# A helical minibinder for a Wohlfahrtiimonas phage tail protein

The site on this Wohlfahrtiimonas phage tail protein mixes aromatic and aliphatic side chains with lysines and a glutamate-rich end. A binder has to cover the greasy surface while placing its own polar groups where they find water or a partner. Every structure and binding effect described here is computed, and none is measured.

The target sequence, possibly a single domain of the protein, is: MSEQKTVRLSKPVMVGETEYTEIVVREPNVIALKGLSLHALQFGHTDPLIELLPKITEPRLSQTVIKKMSVKDISKFALVVTAFLVDPLDWAEEEEQMEA

The starting binder, a minibinder of 94 residues, is: SPEMVEALGKEIIQLMKENLALIFKILKLNKDPKVEDRVVELYIKMNSVVKDAMRKVREDPENAEKILREAIEKLKAIKKELEETLKKVIEALQ

Helix 1 of the binder initially lies against target F43, L79, T82, A83 and W91. Helix 2 meets target V71, S75, K76, A78 and L79, with a salt bridge from binder D37 to target K72. Each round mutates the best design so far, called the reference, and is compared with it. Mutations always refer to the binder.

## Along the two binder helices

In round 1, the K10E/F24I/I44Y variant is predicted to recognize the target more poorly. In the reference, F24 rests on target T82 and A83, I44 rests on target V71 and S75, and K10 has no regular partner. The variant cannot be placed reliably on the target, so its contacts are unknown and no single mutation can be blamed. The starting design remains the reference.

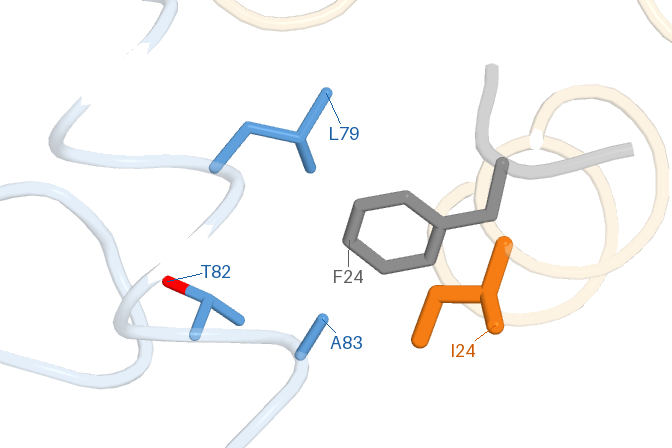
F24I near target L79, T82 and A83, with the old side chain in gray, the new one in orange and target residues in blue. Throughout, dashed lines are the polar contacts of just the one model drawn; a bond that most other predictions lack is treated as absent in the text.

Round 2 brings M16Q/E41N, and the predicted consequence for complex formation is a large gain. Glutamine lies against target F43 as methionine did. E41 had no lasting contact, while N41 grazes target K72. Such small differences do not explain the size of the gain, and neither mutation is tested alone. Both are carried into the new reference.

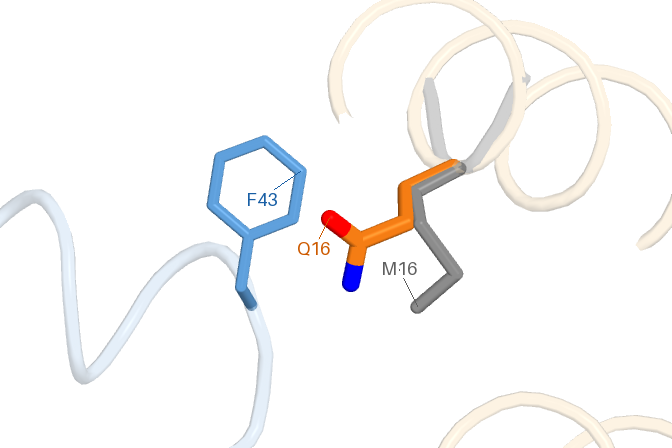
M16Q beside target F43, with the old binder laid onto the new pose.

Predicted binding with Q14R, in round 3, holds about level. Q14 has no persistent partner, whereas arginine forms a salt bridge with target E99, and another appears between binder E36 and target R8. Exposed ion pairs often repay little more than the cost of displacing water and ordering their side chains, which may be the case here. Q14 stays.

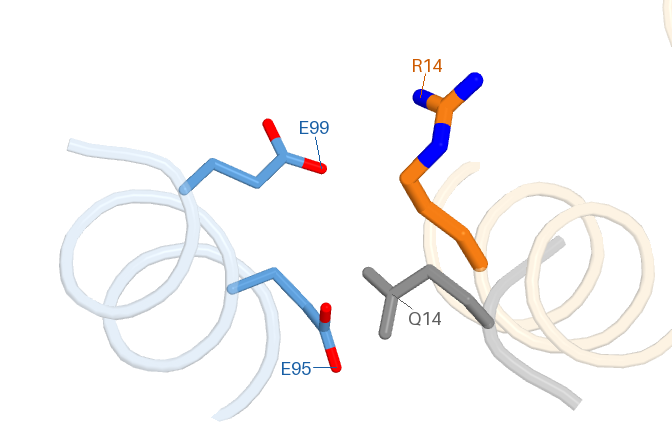
Q14R with target E95 and E99.

With F24S/K28W in round 4, predicted binding goes down sharply. The reference F24 covers target L79, T82, A83 and P88, but serine only brushes A83, V86 and P88. The binder settles differently, bringing its L27 onto target L79. Position 28 finds no stable contact as lysine or tryptophan. Lost nonpolar cover at position 24 is the likelier cause, though the mutations are not separated. Neither is kept.

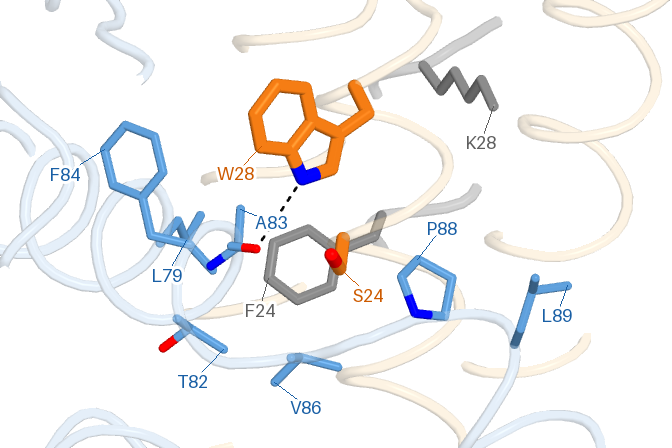
F24S/K28W with target L79, T82, A83, V86 and P88.

## Around binder L20 and Y43

Next to the reference, the L20Y/K28R/Y43F variant of round 5 is predicted to bind far worse. Y20 keeps the leucine's contacts with target F43 and W91 and adds hydrogen bonding to the backbone of target F43 and G44. The new phenylalanine still lies on target S75, A78 and L79 and also reaches G44, while position 28 remains unengaged. The contacts do not account for the loss, and all three mutations are dropped.

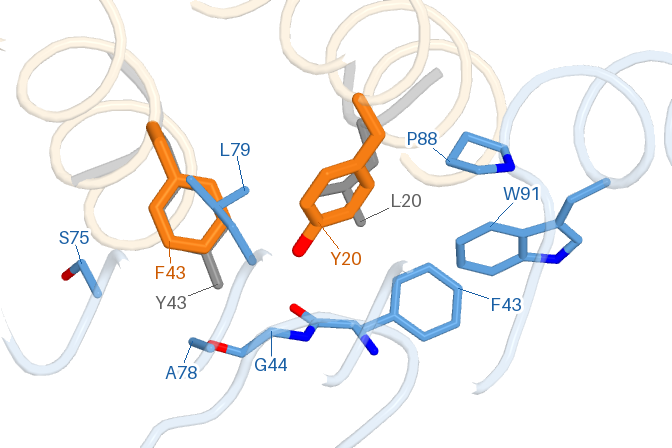
L20Y and Y43F among target F43, G44, S75, A78, L79 and W91.

In round 6, modelled recognition of the target by the L20I/Y43L variant is much poorer. I20 still meets target F43 and W91, but L43 retains only target L79, giving up S75 and A78. New contacts from binder K25 to target L89, and from binder N47 to target G44 and H45, do not compensate. Leucine may be too small to replace the ring, although L20I could also contribute. The reference is unchanged.

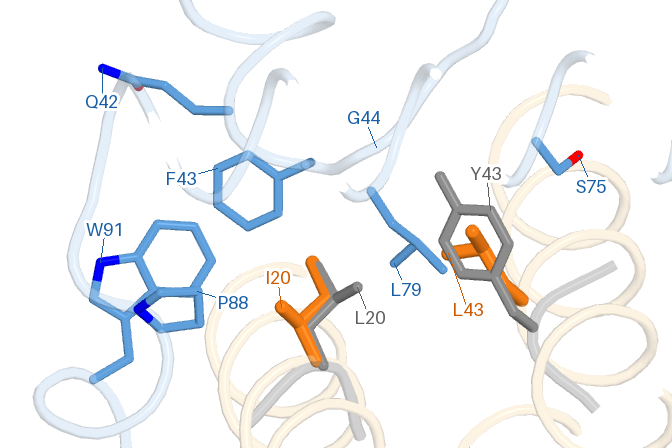
L20I/Y43L with target F43, S75, L79 and W91.

For K17N/E18D/L20I in round 7, the computed result is a large loss in complex formation. K17 and L20 both lie against target F43 and W91 in the reference. Their replacements lose W91 and only skim target Q42 and F43, with I20 also near T82. Position 18 stays unengaged, and binder Y43 gains hydrogen bonds to the backbone of target Q42 and G44. Looser contact with the aromatic pair plausibly explains the loss. The variant is set aside.

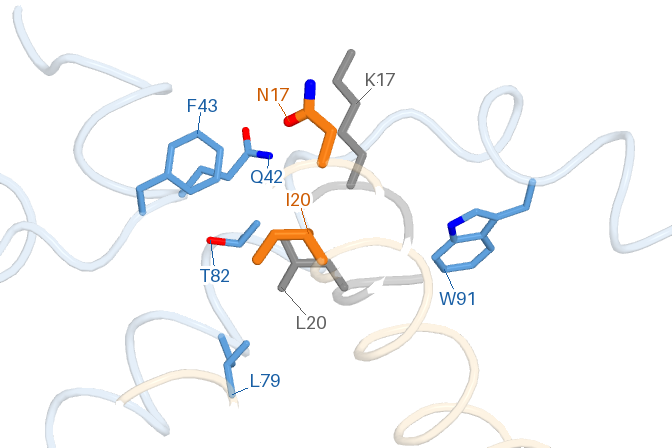
K17N and L20I near target Q42, F43, T82 and W91.

Predicted binding with E18K/L20E, in round 8, worsens greatly, and no dependable placement on the target emerges. E18 has no settled contact in the reference, while L20 sits against target F43 and W91. Burying a carboxylate there would be costly, which makes L20E the stronger suspect. Every replacement of L20 so far accompanies a large loss, though always alongside other mutations. E18 and L20 stay.

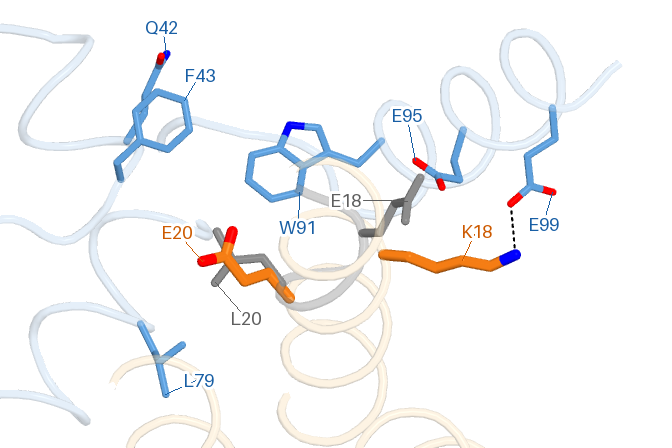
E18K/L20E with target F43, W91, E95 and E99.

## Beside target F43

In round 9, K17E alone makes predicted binding go down. Lysine lies along target F43 and W91, whereas glutamate only grazes F43. Binder A21 and F24 pick up W91, and binder Y43 hydrogen bonds to the backbone of target G44, without making up the difference. A long, positive side chain probably suits aromatic rings near an acidic segment better than a carboxylate does. K17 is retained.

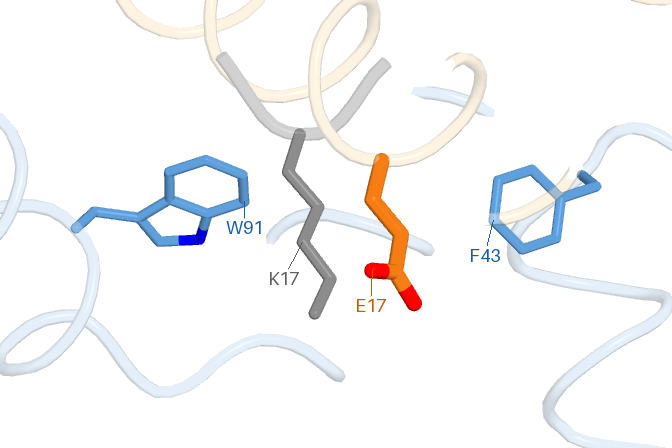
K17E beside target F43 and W91.

Compared with the reference, the K17D variant of round 10 is expected to bind worse. Aspartate keeps target W91, loses F43 and brings its negative charge close to target E95. Binder M46 gains contact with target F43, and binder Y43 bonds to the backbone of target Q42 and G44. As with glutamate, shorter reach and reversed charge are plausible causes. Lysine stays.

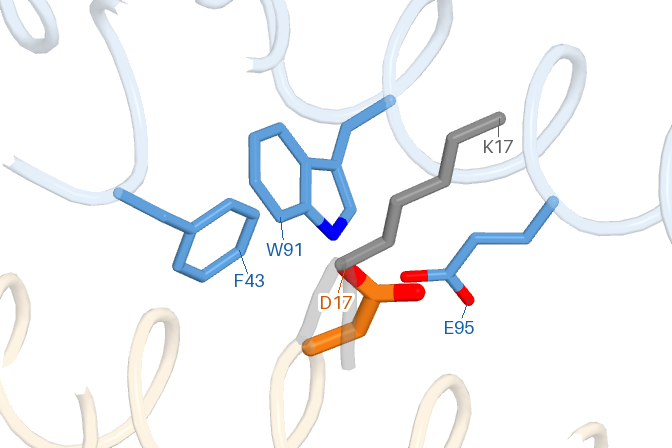
K17D with target F43, W91 and E95.

In round 11, the I13E variant shows better predicted recognition of the target. Isoleucine makes only glancing contact with target F43. Glutamate lies against that ring and hydrogen bonds to target H39, as the binder adjusts its position. The likely advantage is that its methylenes cover the ring while its carboxylate finds a polar partner. I13E joins the reference.

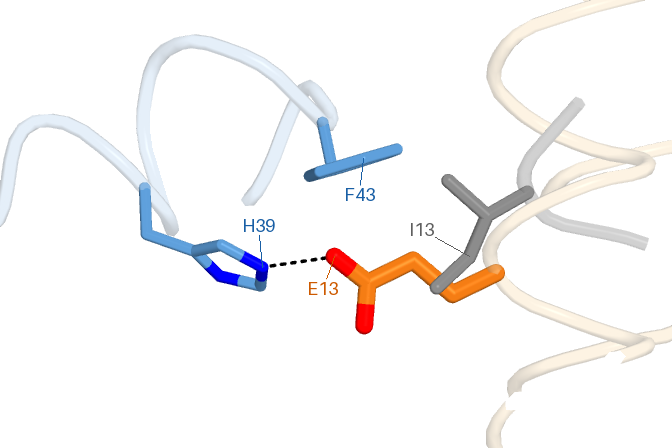
I13E with target H39 and F43.

## Around target L79

Round 12 tests L22M/I23V, which brings a predicted loss in complex formation. Position 22 has no regular contact before or after, and position 23 touches target L79 lightly either way. However, binder L20 loses its contact with target F43. The smaller valine may support the neighboring interface less well, but this is uncertain with both mutations present. Neither is carried forward.

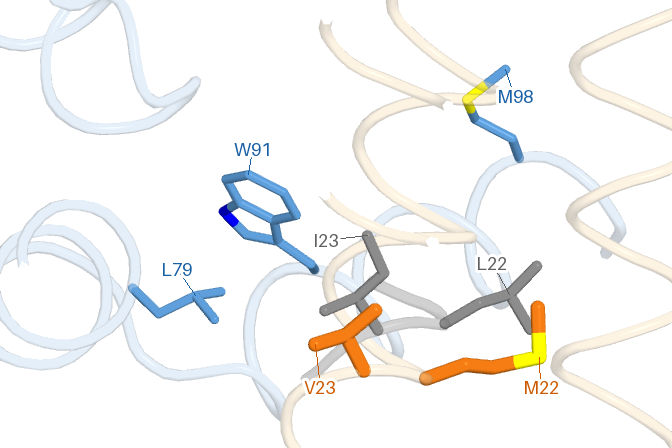
L22M/I23V with target L79, W91 and M98.

Modelled binding with N41Y/Y43L, in round 13, worsens markedly. Y41 loses the asparagine's light contact with target K72, and L43 again keeps target L79 but not S75 or A78. The binder moves, and its I44 leaves target K72. Binder N47 reaches target G44 and H45, and binder K51 pairs with target D47. Both Y43L variants lose the same coverage and fare badly, suggesting that the ring matters. The reference stands.

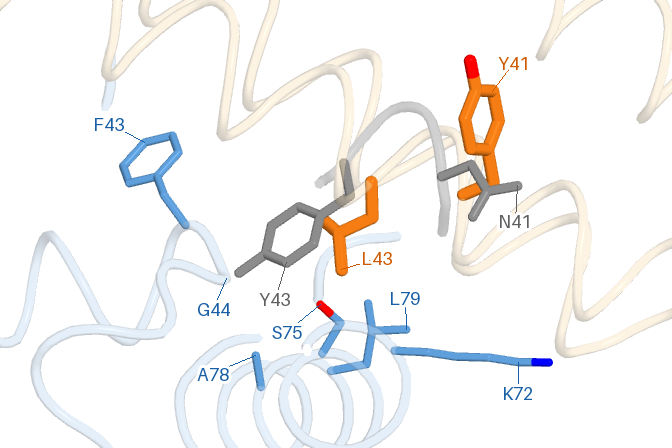
N41Y/Y43L near target K72, S75, A78 and L79.

## Toward the target's C-terminal end

With E18Q/F24L in round 14, predicted binding goes up. Q18 rests against target E95, where E18 had no consistent contact. Leucine keeps target A83 but gives up the phenylalanine's contacts with L79 and T82. Removing a negative charge near the target's glutamates may be what helps, though the mutations are not isolated. Position 24 evidently need not be aromatic. Both enter the reference.

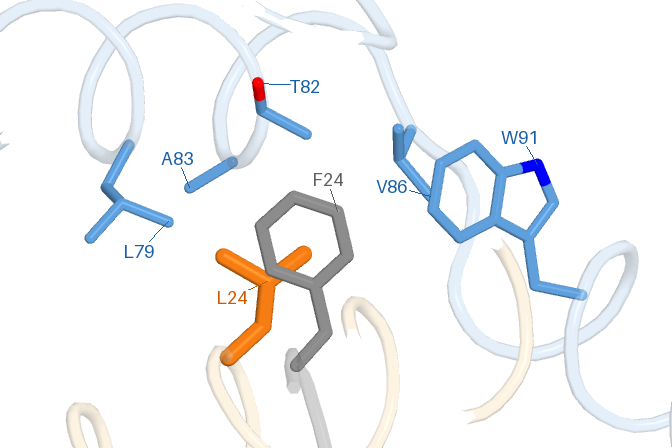
F24L with target L79, T82 and A83.

Against that reference, the E11Q/A21G/K25I variant of round 15 is predicted to bind better. I25 lies on target P88 and L89, where lysine had no steady partner. A21 rested on target W91, while G21 lightly touches P88, W91 and A92. Position 11 grazes target M98 either way.

Elsewhere, binder Q18 hydrogen bonds to the backbone of target E94, L22 meets target A92 and L24 reaches target L79, while Q14 leaves target M98. Glycine may let this part of the target approach as isoleucine extends the nonpolar surface, but the credit cannot be divided. All three are kept.

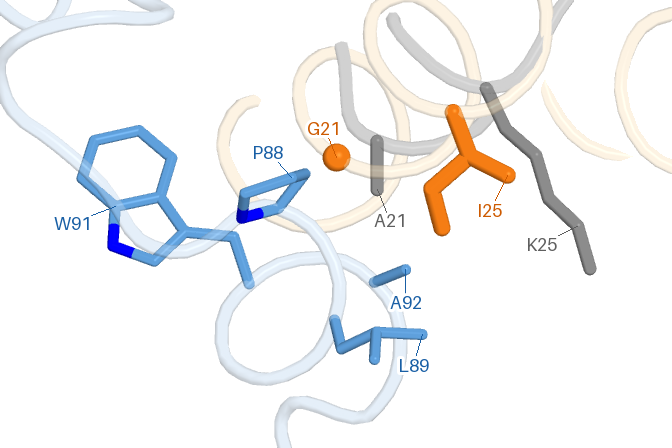
A21G and K25I with target P88, L89, W91 and A92.

## Binder positions 44 and 17

In round 16, computed recognition of the target by the I44Y variant is poorer. Isoleucine contacts target V71 and S75, while tyrosine keeps only V71. A compact aliphatic group seems to fit here better than a long ring, so I44Y may also have contributed to the loss in round 1. I44 stays.

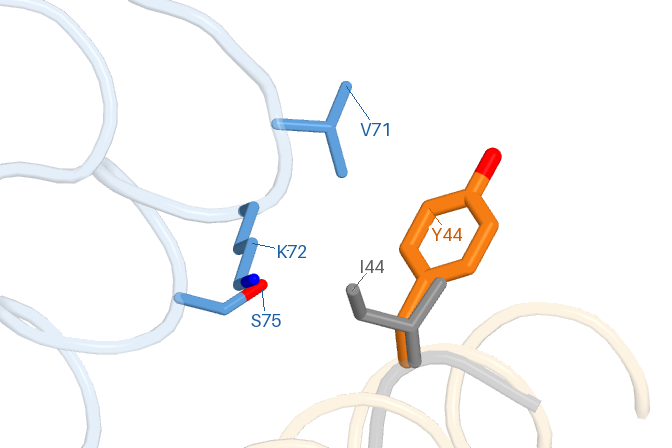
I44Y with target V71, K72 and S75.

Round 17, K17R, makes essentially no predicted difference to complex formation. Arginine preserves the lysine's contacts with target F43, W91 and E94 and adds a salt bridge to E94. As in round 3, an extra ion pair brings no clear benefit. Either long, positive side chain appears to serve, and K17 remains.

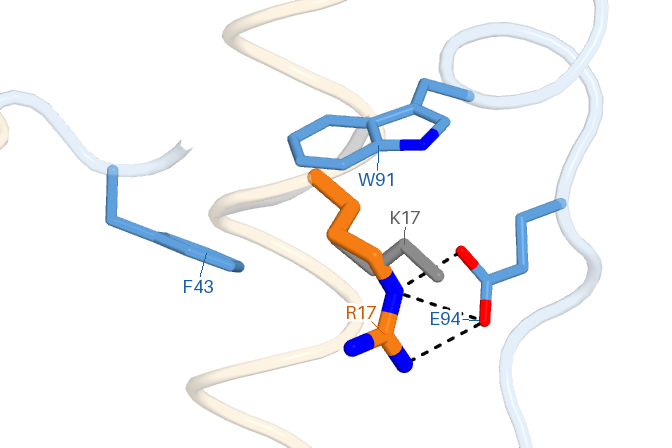
K17R with target F43, W91 and E94.

## What this target wants

The best design overall is the round 15 reference, carrying E11Q/I13E/M16Q/E18Q/A21G/F24L/K25I/E41N. Its interface is modelled with confidence, and it is predicted to bind far better than the start.

Its sequence is: SPEMVEALGKQIEQLQKQNLGLILIILKLNKDPKVEDRVVNLYIKMNSVVKDAMRKVREDPENAEKILREAIEKLKAIKKELEETLKKVIEALQ

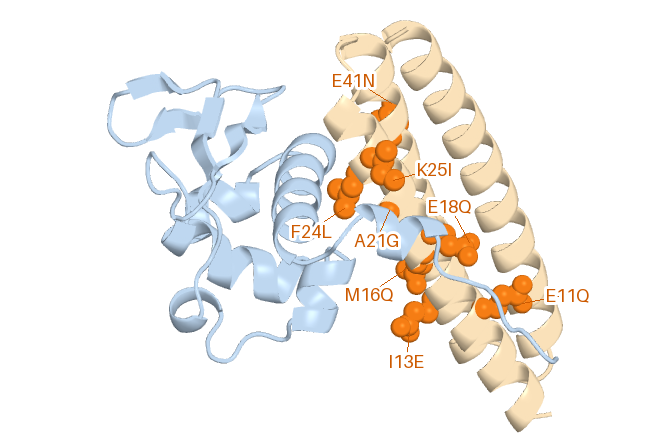
The final complex, with the target in pale blue, the binder in pale orange and side chains that differ from the start as orange spheres.

The predictions favor surrounding target F43 with binder E13, Q16, K17 and L20, the last two also covering target W91. Position 17 suits a long, positive side chain, and position 13 suits a glutamate within reach of target H39. Leucine is the safest choice at 20. Farther along helix 1, aliphatic L22, I23, L24 and I25 cover the target from L79 to A92. The favored combinations also include a neutral amide at 18, facing target E94, and glycine at 21.

On helix 2, the predictions favor tyrosine at 43 over target S75, A78 and L79, and isoleucine at 44 against target V71 and S75. Binder D37 retains its salt bridge to target K72, though it is never varied.

The clearest things to avoid are an acid at binder position 17 and tyrosine at 44. Replacing L20 or Y43, or shrinking position 24 to serine, also looks unfavorable, on evidence from combined mutations. Added salt bridges to the target's acidic end bring no clear predicted gain, and new hydrogen bonds do not rescue the variants that lose nonpolar contact.